# Residue replacements in a minibinder against an Ivy family lysozyme inhibitor

The target was an Ivy family c-type lysozyme inhibitor, or possibly one domain of it, from an unclassified Bradyrhizobium.

Target sequence: MQWQFRLGLVVMYVACSPAIAAEPYLSNMIKKPAYAQTLKSLLDHAGNLPSWTQEVLKPKGARVESTAIHAAINGTVYDVFFSCEPHNCNAAALVVMFAPNGTQAWGALLKEGTISYLGTPSDAQQAVLKKELGPKL

Starting binder sequence: QEELILKFLKFKAEEAYELAEEAEEEDEDEEEVKRLEDIANMYESAILLLKRSKSIEEFKELVKQARESTGSKEWAEIEQEINEFIKYVLSQ

In silico complex, binder last:
């Protein structure tokens, strides 16, 4: 087997060129007006949000966050962002999912042992959101 | 090796939270308290990256990407400390 890999030149450059742009944080994305407005609308329409979630709307807000992941649902790729309350990430967390170009958002909130959804996500979207809320810290 | 890195990150996050709490109790500059809290939050963020990673090499890459994505002086310092600790762990 070990055939030559004359193709190996192509494979090696693909393997050695993972230097894609770094995945953004939500704090980076909300510098873009569409994402900021969409996120604010999502949170404003949700009731009973813990006060720490207001920090998620601020580029320099006090929160713990992770870089984006990407989820494909029926051929559409969504950007998904995890955030949590400082020093409390296992009990107070928010996952936000954006449609392409920040045109719409959905979320899942972990609060007091309960998961609630924001923005009326589909069953497939809820599965992604819940997975990303999974055990942390 | 991953377990040691996790313990290190948890220690650094807690150390920074304690320093921020002490600074607040001593009525130090709000800016310094914020800086210490941000450092603690960044170490917790690094724990999230560690748990996402499948190897130490991937973890180092994710931390580098966080530095590049934020352009943060604090992330650069945290990256340096993490890389030094990884070097120590790998030398054992």
């Amino acid at each position: 087997m070990q055939w030559q890999f004359r193709l190996g030149l192509v494979v090696m450059y693909v393997a050695c060129s993972p230097a894609i742009a770094a995945e953004p944080y939500l704090s980076n994305m909300i510098k873009k007006p569409a994402y900021a407005q969409t996120l604010k609308s999502l949170l404003d329409h949700a009731g009973n949000l813990p006060s720490w979630t207001q920090e998620v709307l601020k580029p320099k807000g006090a929160r713990v966050e992770s870089t984006a992941i990407h989820a494909a649902i029926n051929g559409t790729v969504y950007d998904v962002f995890f955030s949590c309350e400082p020093h409390n990430c296992n009990a107070a967390a928010l996952v936000v999912m954006f449609a392409p170009n920040g045109t719409q958002a959905w979320g899942a909130l972990l609060k007091e042992g309960t998961i609630s959804y924001l923005g009326t996500p589909s069953d497939a979207q809820q599965a992604v959101l819940k997975k990303e809320l999974g055990p942390k810290l | 090796q991953e377990e040691l890195i996790l313990k290190f990150l948890k220690f650094k996050a807690e150390e920074a939270y304690e320093l921020a709490e002490e600074a607040e109790e001593e009525d130090e500059d709000e800016e310094e308290v914020k800086r210490l809290e941000d450092i603690a939050n960044m170490y917790e963020s690094a724990i999230l990256l560690l748990k996402r990673s499948k190897s130490i090499e991937e973890f180092k890459e994710l931390v580098k990407q966080a530095r590049e994505s934020t352009g943060s002086k604090e992330w650069a310092e945290i990256e340096q400390e993490i890389n030094e600790f990884i070097k120590y762990v790998l030398s054992q």

All structures and outcomes were predicted by computer, and none was measured in the laboratory.

## Round 1: I47L

Binder I47, in helix 2, rested against target L137. Leucine was predicted to be tolerated, and the parent sequence was retained. L47 made no lasting target contact, suggesting that the isoleucine contact had contributed little.

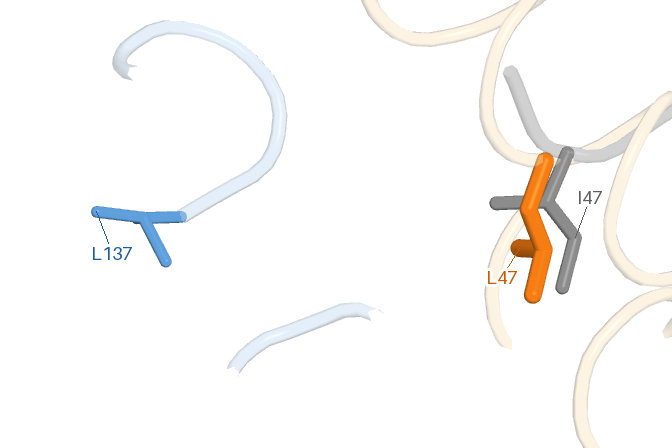
I47L beside target L137, with the old side chain gray, the new one orange and target residues blue. Dashes in these pictures mark polar contacts in a single prediction; the text follows the consensus of the predictions, so the two can differ.

## Round 2: Y17N and N41D

In binder helix 1, Y17 lay against target H87 and hydrogen-bonded to its backbone. Binder N41, in helix 2, touched target R63, V64 and P86. Computed binding went down sharply, and no reliable binding geometry emerged. Losing the aromatic ring or partly burying a carboxylate could each have been responsible.

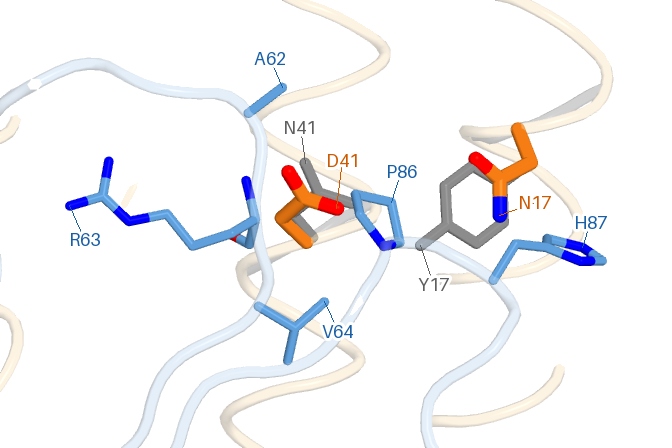
Y17N and N41D, overlaid on the parent complex, with target A62, R63, V64, P86 and H87.

## Round 3: L49A and S69Y

Binder L49, in helix 2, grazed target Y25, S66 and T67, while binder S69, in helix 3, hydrogen-bonded to target N28. The modelled interface improved greatly, and this variant became the parent sequence. A49 had no persistent contact, and Y69 lay against target P24 and N28. Relief of crowding or the added aromatic surface might have helped, but this round did not separate them.

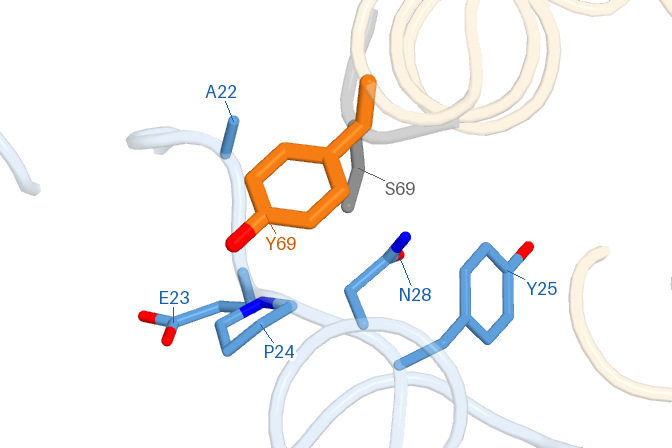
S69Y with target A22, E23, P24, Y25 and N28.

## Round 4: K51Q

Binder K51, in helix 2, leaned on target L137. Computed binding was essentially unchanged, so the parent sequence stayed. Q51 hydrogen-bonded to the L137 backbone, apparently an even trade for the lysine's packing.

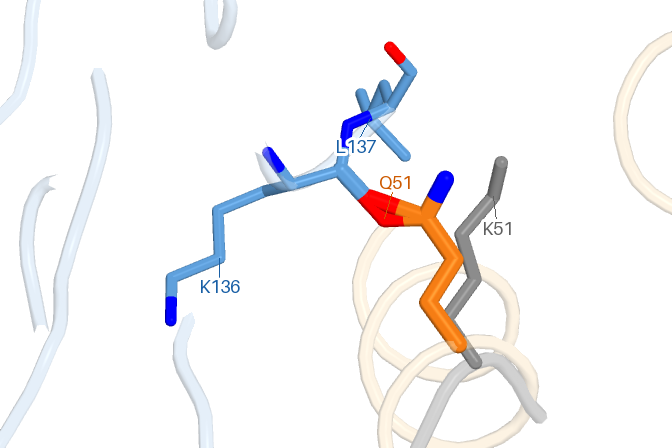
K51Q with target K136 and L137.

## Round 5: K51Q, Q65L, Y69S and T70H

Binder K51 touched target L137. In binder helix 3, Q65 contacted target A22 and hydrogen-bonded to the I20 backbone, Y69 covered target P24 and N28, and T70 brushed target Y25 and N28. The combination was predicted to be advantageous and became the parent sequence.

Q51 again bonded to the L137 backbone, and L65 met target P24. S69 and H70 both touched target Y25, with the S69 backbone bonding to N28. Binder R52 also gained a salt bridge to target E132. No single replacement could be credited, although tyrosine at 69 was evidently dispensable here.

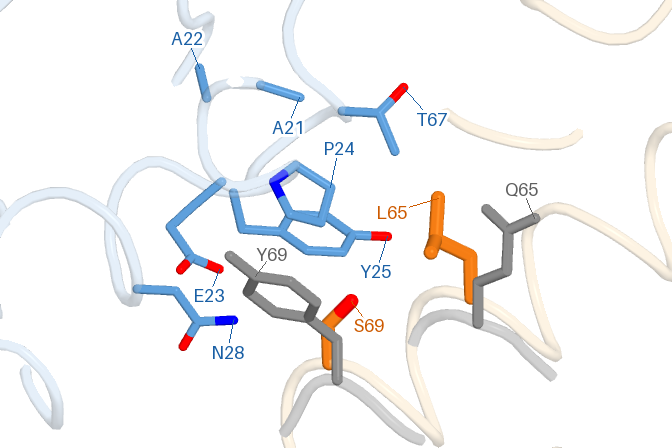
Y69S and Q65L with target A21, A22, E23, P24, Y25, N28 and T67.

## Round 6: A49L

Binder A49 had no consistent contact with the target. Restoring leucine made the modelled interface deteriorate severely. L49 only skimmed target S66 and T67, yet the binder shifted, moving its L65 from target P24 to A21 and A22. A bulky residue here probably interfered with seating, which suggested that L49A had contributed to the gain in round 3.

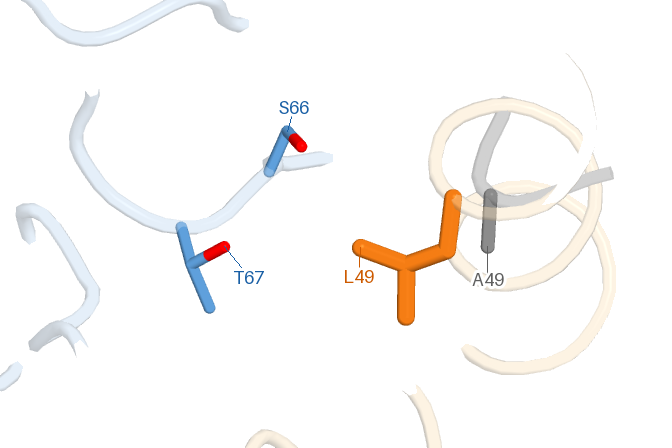
A49L with target S66 and T67.

## Round 7: K87N

Binder K87, in helix 4, lay away from the interface. Asparagine proved neutral in the prediction and was not carried forward. N87 likewise made no stable target contact, which likely explained the lack of effect.

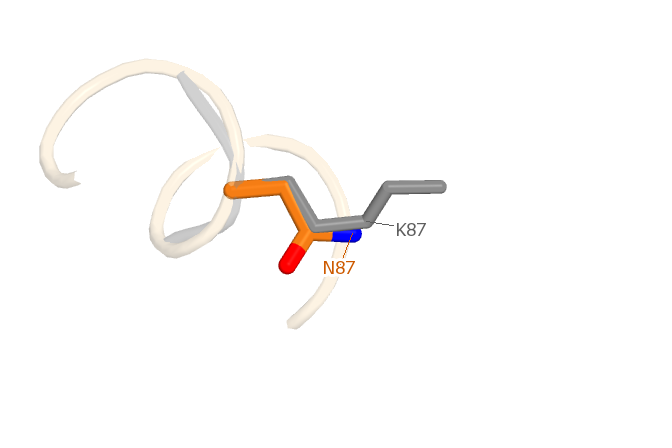
K87N, with the old binder overlaid on the new complex and no target residue close enough to draw.

## Round 8: E44N

Binder E44, in helix 2, contacted target V64 and H87 and hydrogen-bonded to the H87 backbone. The replacement was predicted to be highly damaging. N44 touched target V64 and L137 but lacked the backbone bond. The binder moved, and its R52 and S69 lost hydrogen bonds to target T67 and N28, respectively. The shorter, neutral side chain probably could not reproduce the glutamate's anchoring.

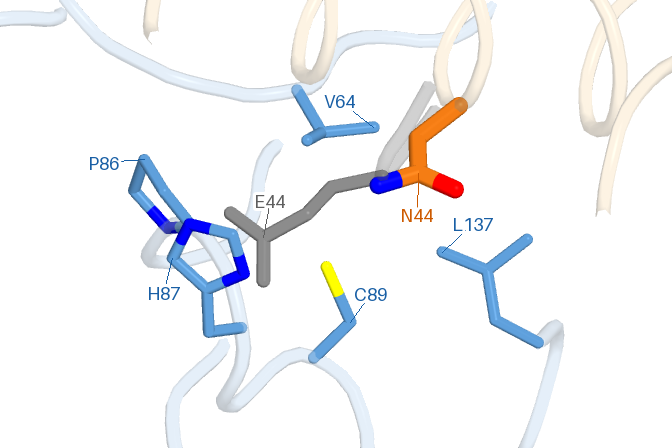
E44N with target V64, P86, H87, C89 and L137.

## Round 9: I47F

Binder I47 still sat against target L137. With phenylalanine, computed binding went up, and the variant became the parent sequence. F47 kept the L137 contact, and its broad ring may have covered that leucine better than either isoleucine or leucine had. Among other adjustments, binder L62 gained contact with target P24 and binder R52 with target I69, while binder L48 lost target V64 and E65.

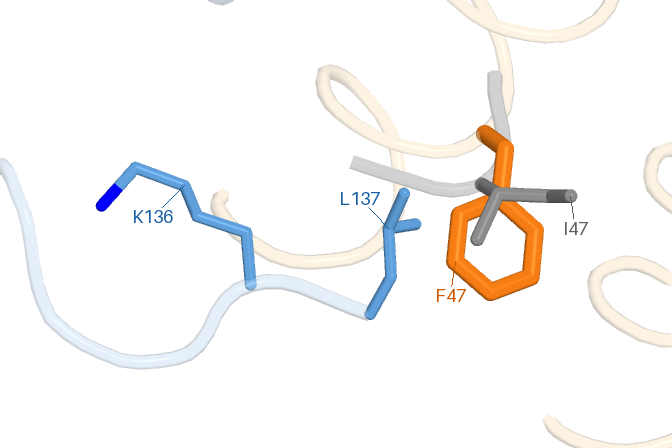
I47F with target K136 and L137.

## Round 10: E14K, E44M, L62R and L65E

Binder E14, in helix 1, hydrogen-bonded to target H87, and binder E44 bonded to the H87 backbone while touching V64. In binder helix 3, L62 contacted target P24 and T67 and bonded through its backbone to Y25, while L65 lightly touched P24 and Y25. The modelled interface deteriorated drastically.

The binder shifted, with K14 and E65 making no sustained contact. M44 touched target V64 and L137, and R62 hydrogen-bonded to target T67. Binder Y17 also lost its bond to the H87 backbone. The loss of hydrogen bonds around H87 was a plausible cause, as in round 8, but the new charges in helix 3 may also have mattered.

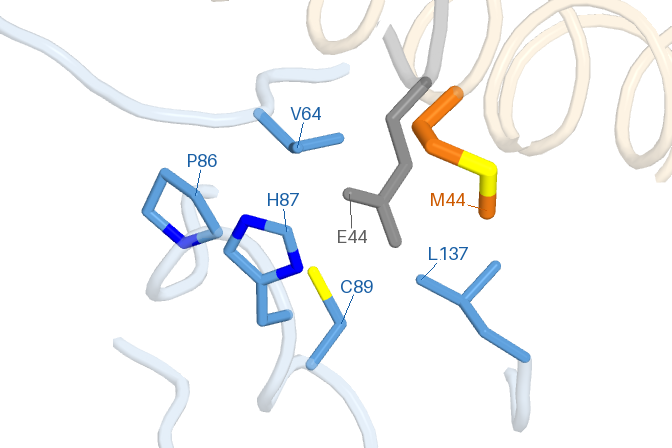
E44M with target V64, P86, H87, C89 and L137.

## Round 11: E14P, S45V, R52W and S69G

Binder E14 hydrogen-bonded to target H87, binder S45 to the target E65 backbone, and binder S69 to target N28 and K31. Binder R52, in helix 2, bonded to target S66 and the T67 backbone, touched I69 and formed a salt bridge with E132, despite the nearby positive charge of K136.

Together, the replacements were predicted to be severely damaging, and the complex could not be modelled with confidence. Each removed a polar side chain that had made hydrogen bonds, and proline and glycine may also have weakened the helices.

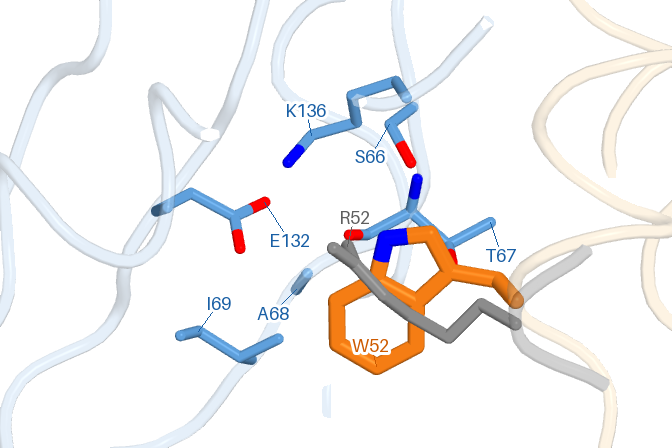
R52W, overlaid on the parent complex, with target S66, T67, A68, I69, E132 and K136.

## Round 12: R52E

Binder R52 linked target S66, T67 and I69 with E132, close to K136. Reversing its charge sent computed binding steeply down, leaving the binder's placement uncertain. Glutamate could not donate the same hydrogen bonds and would be expected to repel E132. Any attraction to K136 apparently did not compensate.

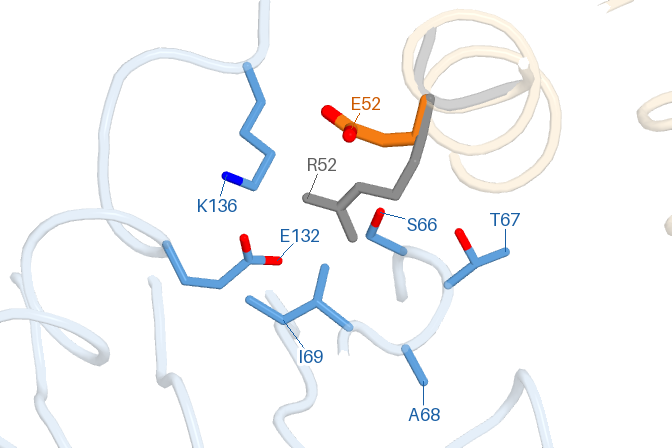
R52E, overlaid on the parent complex, with target S66, T67, A68, I69, E132 and K136.

## Round 13: Y17H, L48T, Q51D and A66I

Binder Y17 contacted target P86 and H87, and binder L48, in helix 2, nestled among target S66, F82, K136 and L137. Binder Q51 bonded to the target K136 backbone, and binder A66, in helix 3, touched target Y25. A large deterioration of the modelled interface followed, with no dependable docking arrangement. Threonine may have underfilled the largely nonpolar site of L48, and isoleucine may have crowded Y25, but no replacement was tested alone.

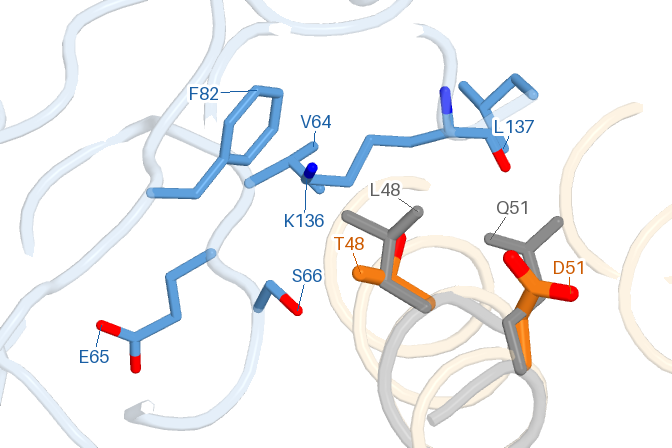
L48T and Q51D, overlaid on the parent complex, with target V64, E65, S66, F82, K136 and L137.

## Round 14: R52K

Binder R52 paired with target E132 and hydrogen-bonded to S66 and T67. Lysine preserved the charge but was predicted to be strongly damaging. K52 only grazed target S66 and F82, while binder L62 lost target P24 and T67, and binder S69 lost a bond to target N28. Charge alone seemed insufficient, probably because arginine's longer reach and branched guanidinium group let it engage several partners at once.

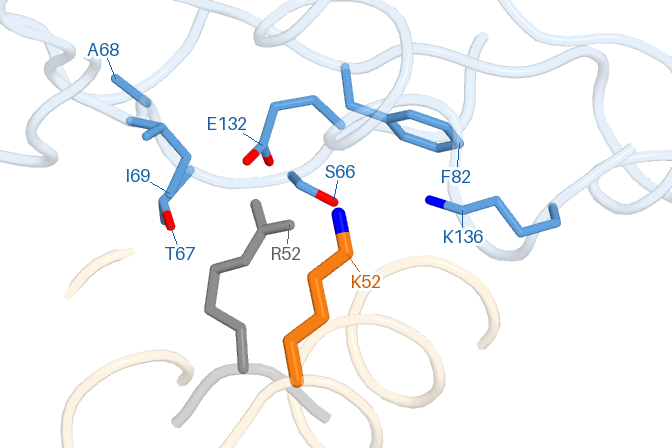
R52K with target S66, T67, A68, I69, F82, E132 and K136.

## Round 15: S45E and L62F

Binder S45, in helix 2, hydrogen-bonded to the target E65 backbone, and binder L62 rested on target P24 and T67. Computed binding fell a long way. E45 pressed against target V64 and E65, bringing negative charges together, and F62 contacted target A21 and Y25 instead of the leucine's packing partners. Binder R52 lost its bonds to target S66 and E132. Repulsion, added bulk or both may have disturbed the fit.

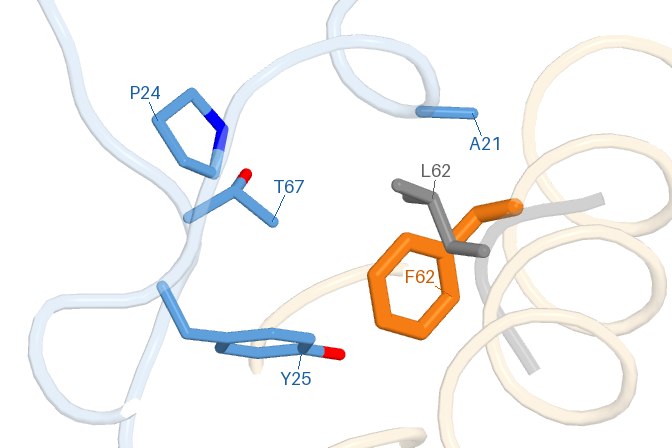
L62F with target A21, P24, Y25 and T67.

## Round 16: A49Q and R52N

Binder A49 made glancing contact with target Y25 and T67, and binder R52 bridged target S66, T67 and E132. The pair was predicted to be very damaging. Q49 brushed target S66 and T67, and N52 only skimmed K136. Binder E14 also lost its bond to target H87. The result fitted earlier losses from enlarging position 49 or replacing R52, though their shares could not be separated.

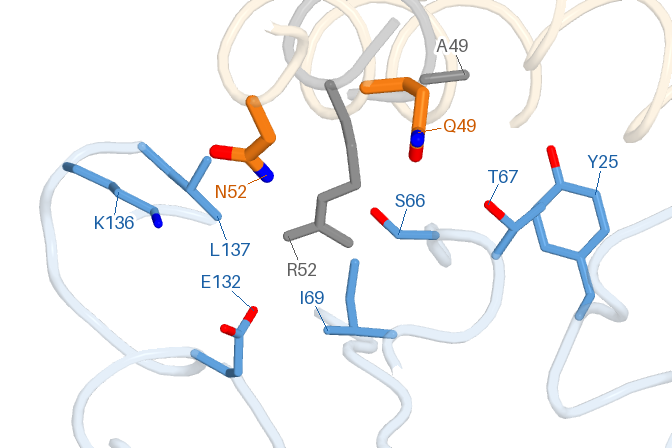
R52N and A49Q with target Y25, S66, T67, I69, E132, K136 and L137.

## Round 17: Y17R and N41Q

Binder Y17 lay against target P86 and H87 and bonded to the H87 backbone, while binder N41 touched target R63, V64 and P86. The modelled interface deteriorated sharply, and the binder could not be placed reliably. As in round 2, both positions changed together. The tyrosine ring, the compact neutral asparagine or both may have been needed.

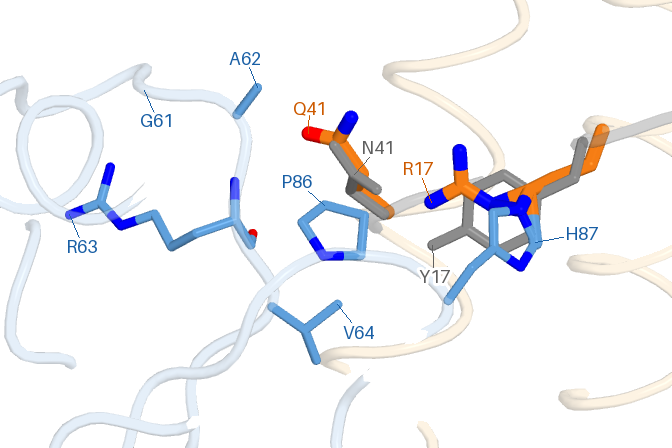
N41Q and Y17R with target G61, A62, R63, V64, P86 and H87.

## Final design

The best design came from round 9 and differed from the start by I47F, L49A, K51Q, Q65L and T70H. Its interface was confidently modelled, and its computed binding was far better than that of the starting binder.

Final binder sequence: QEELILKFLKFKAEEAYELAEEAEEEDEDEEEVKRLEDIANMYESAFLALQRSKSIEEFKELVKLARESHGSKEWAEIEQEINEFIKYVLSQ

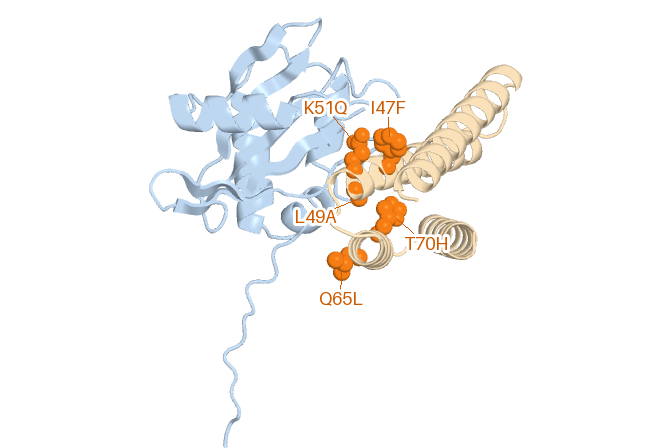
The final complex, with the target pale blue, the binder pale orange and side chains that differ from the start as orange spheres.

## What the predictions favored

Binder helix 2 carried much of the interface, and single replacements gave the clearest guidance there. The predictions favored arginine at 52 for target S66, T67 and E132, glutamate at 44 for the target H87 backbone, a small alanine at 49, and phenylalanine at 47 against target L137. Position 51 accepted lysine or glutamine.

Other preferences were less certain because they rested on contacts and combined replacements. Binder E14, Y17 and N41 engaged the target surface around P86 and H87, binder S45 bonded to the target E65 backbone, and nonpolar binder L48 sat against target F82 and L137. In helix 3, L62, A66 and S69 fitted the target region spanning P24 to K31, while H70 touched target K60.

The predictions argued against substituting R52, even with lysine, against bulk at 49, and against losing the hydrogen bonds to target H87. More tentatively, they disfavored an acidic residue facing target E65 and a small polar residue at binder position 48.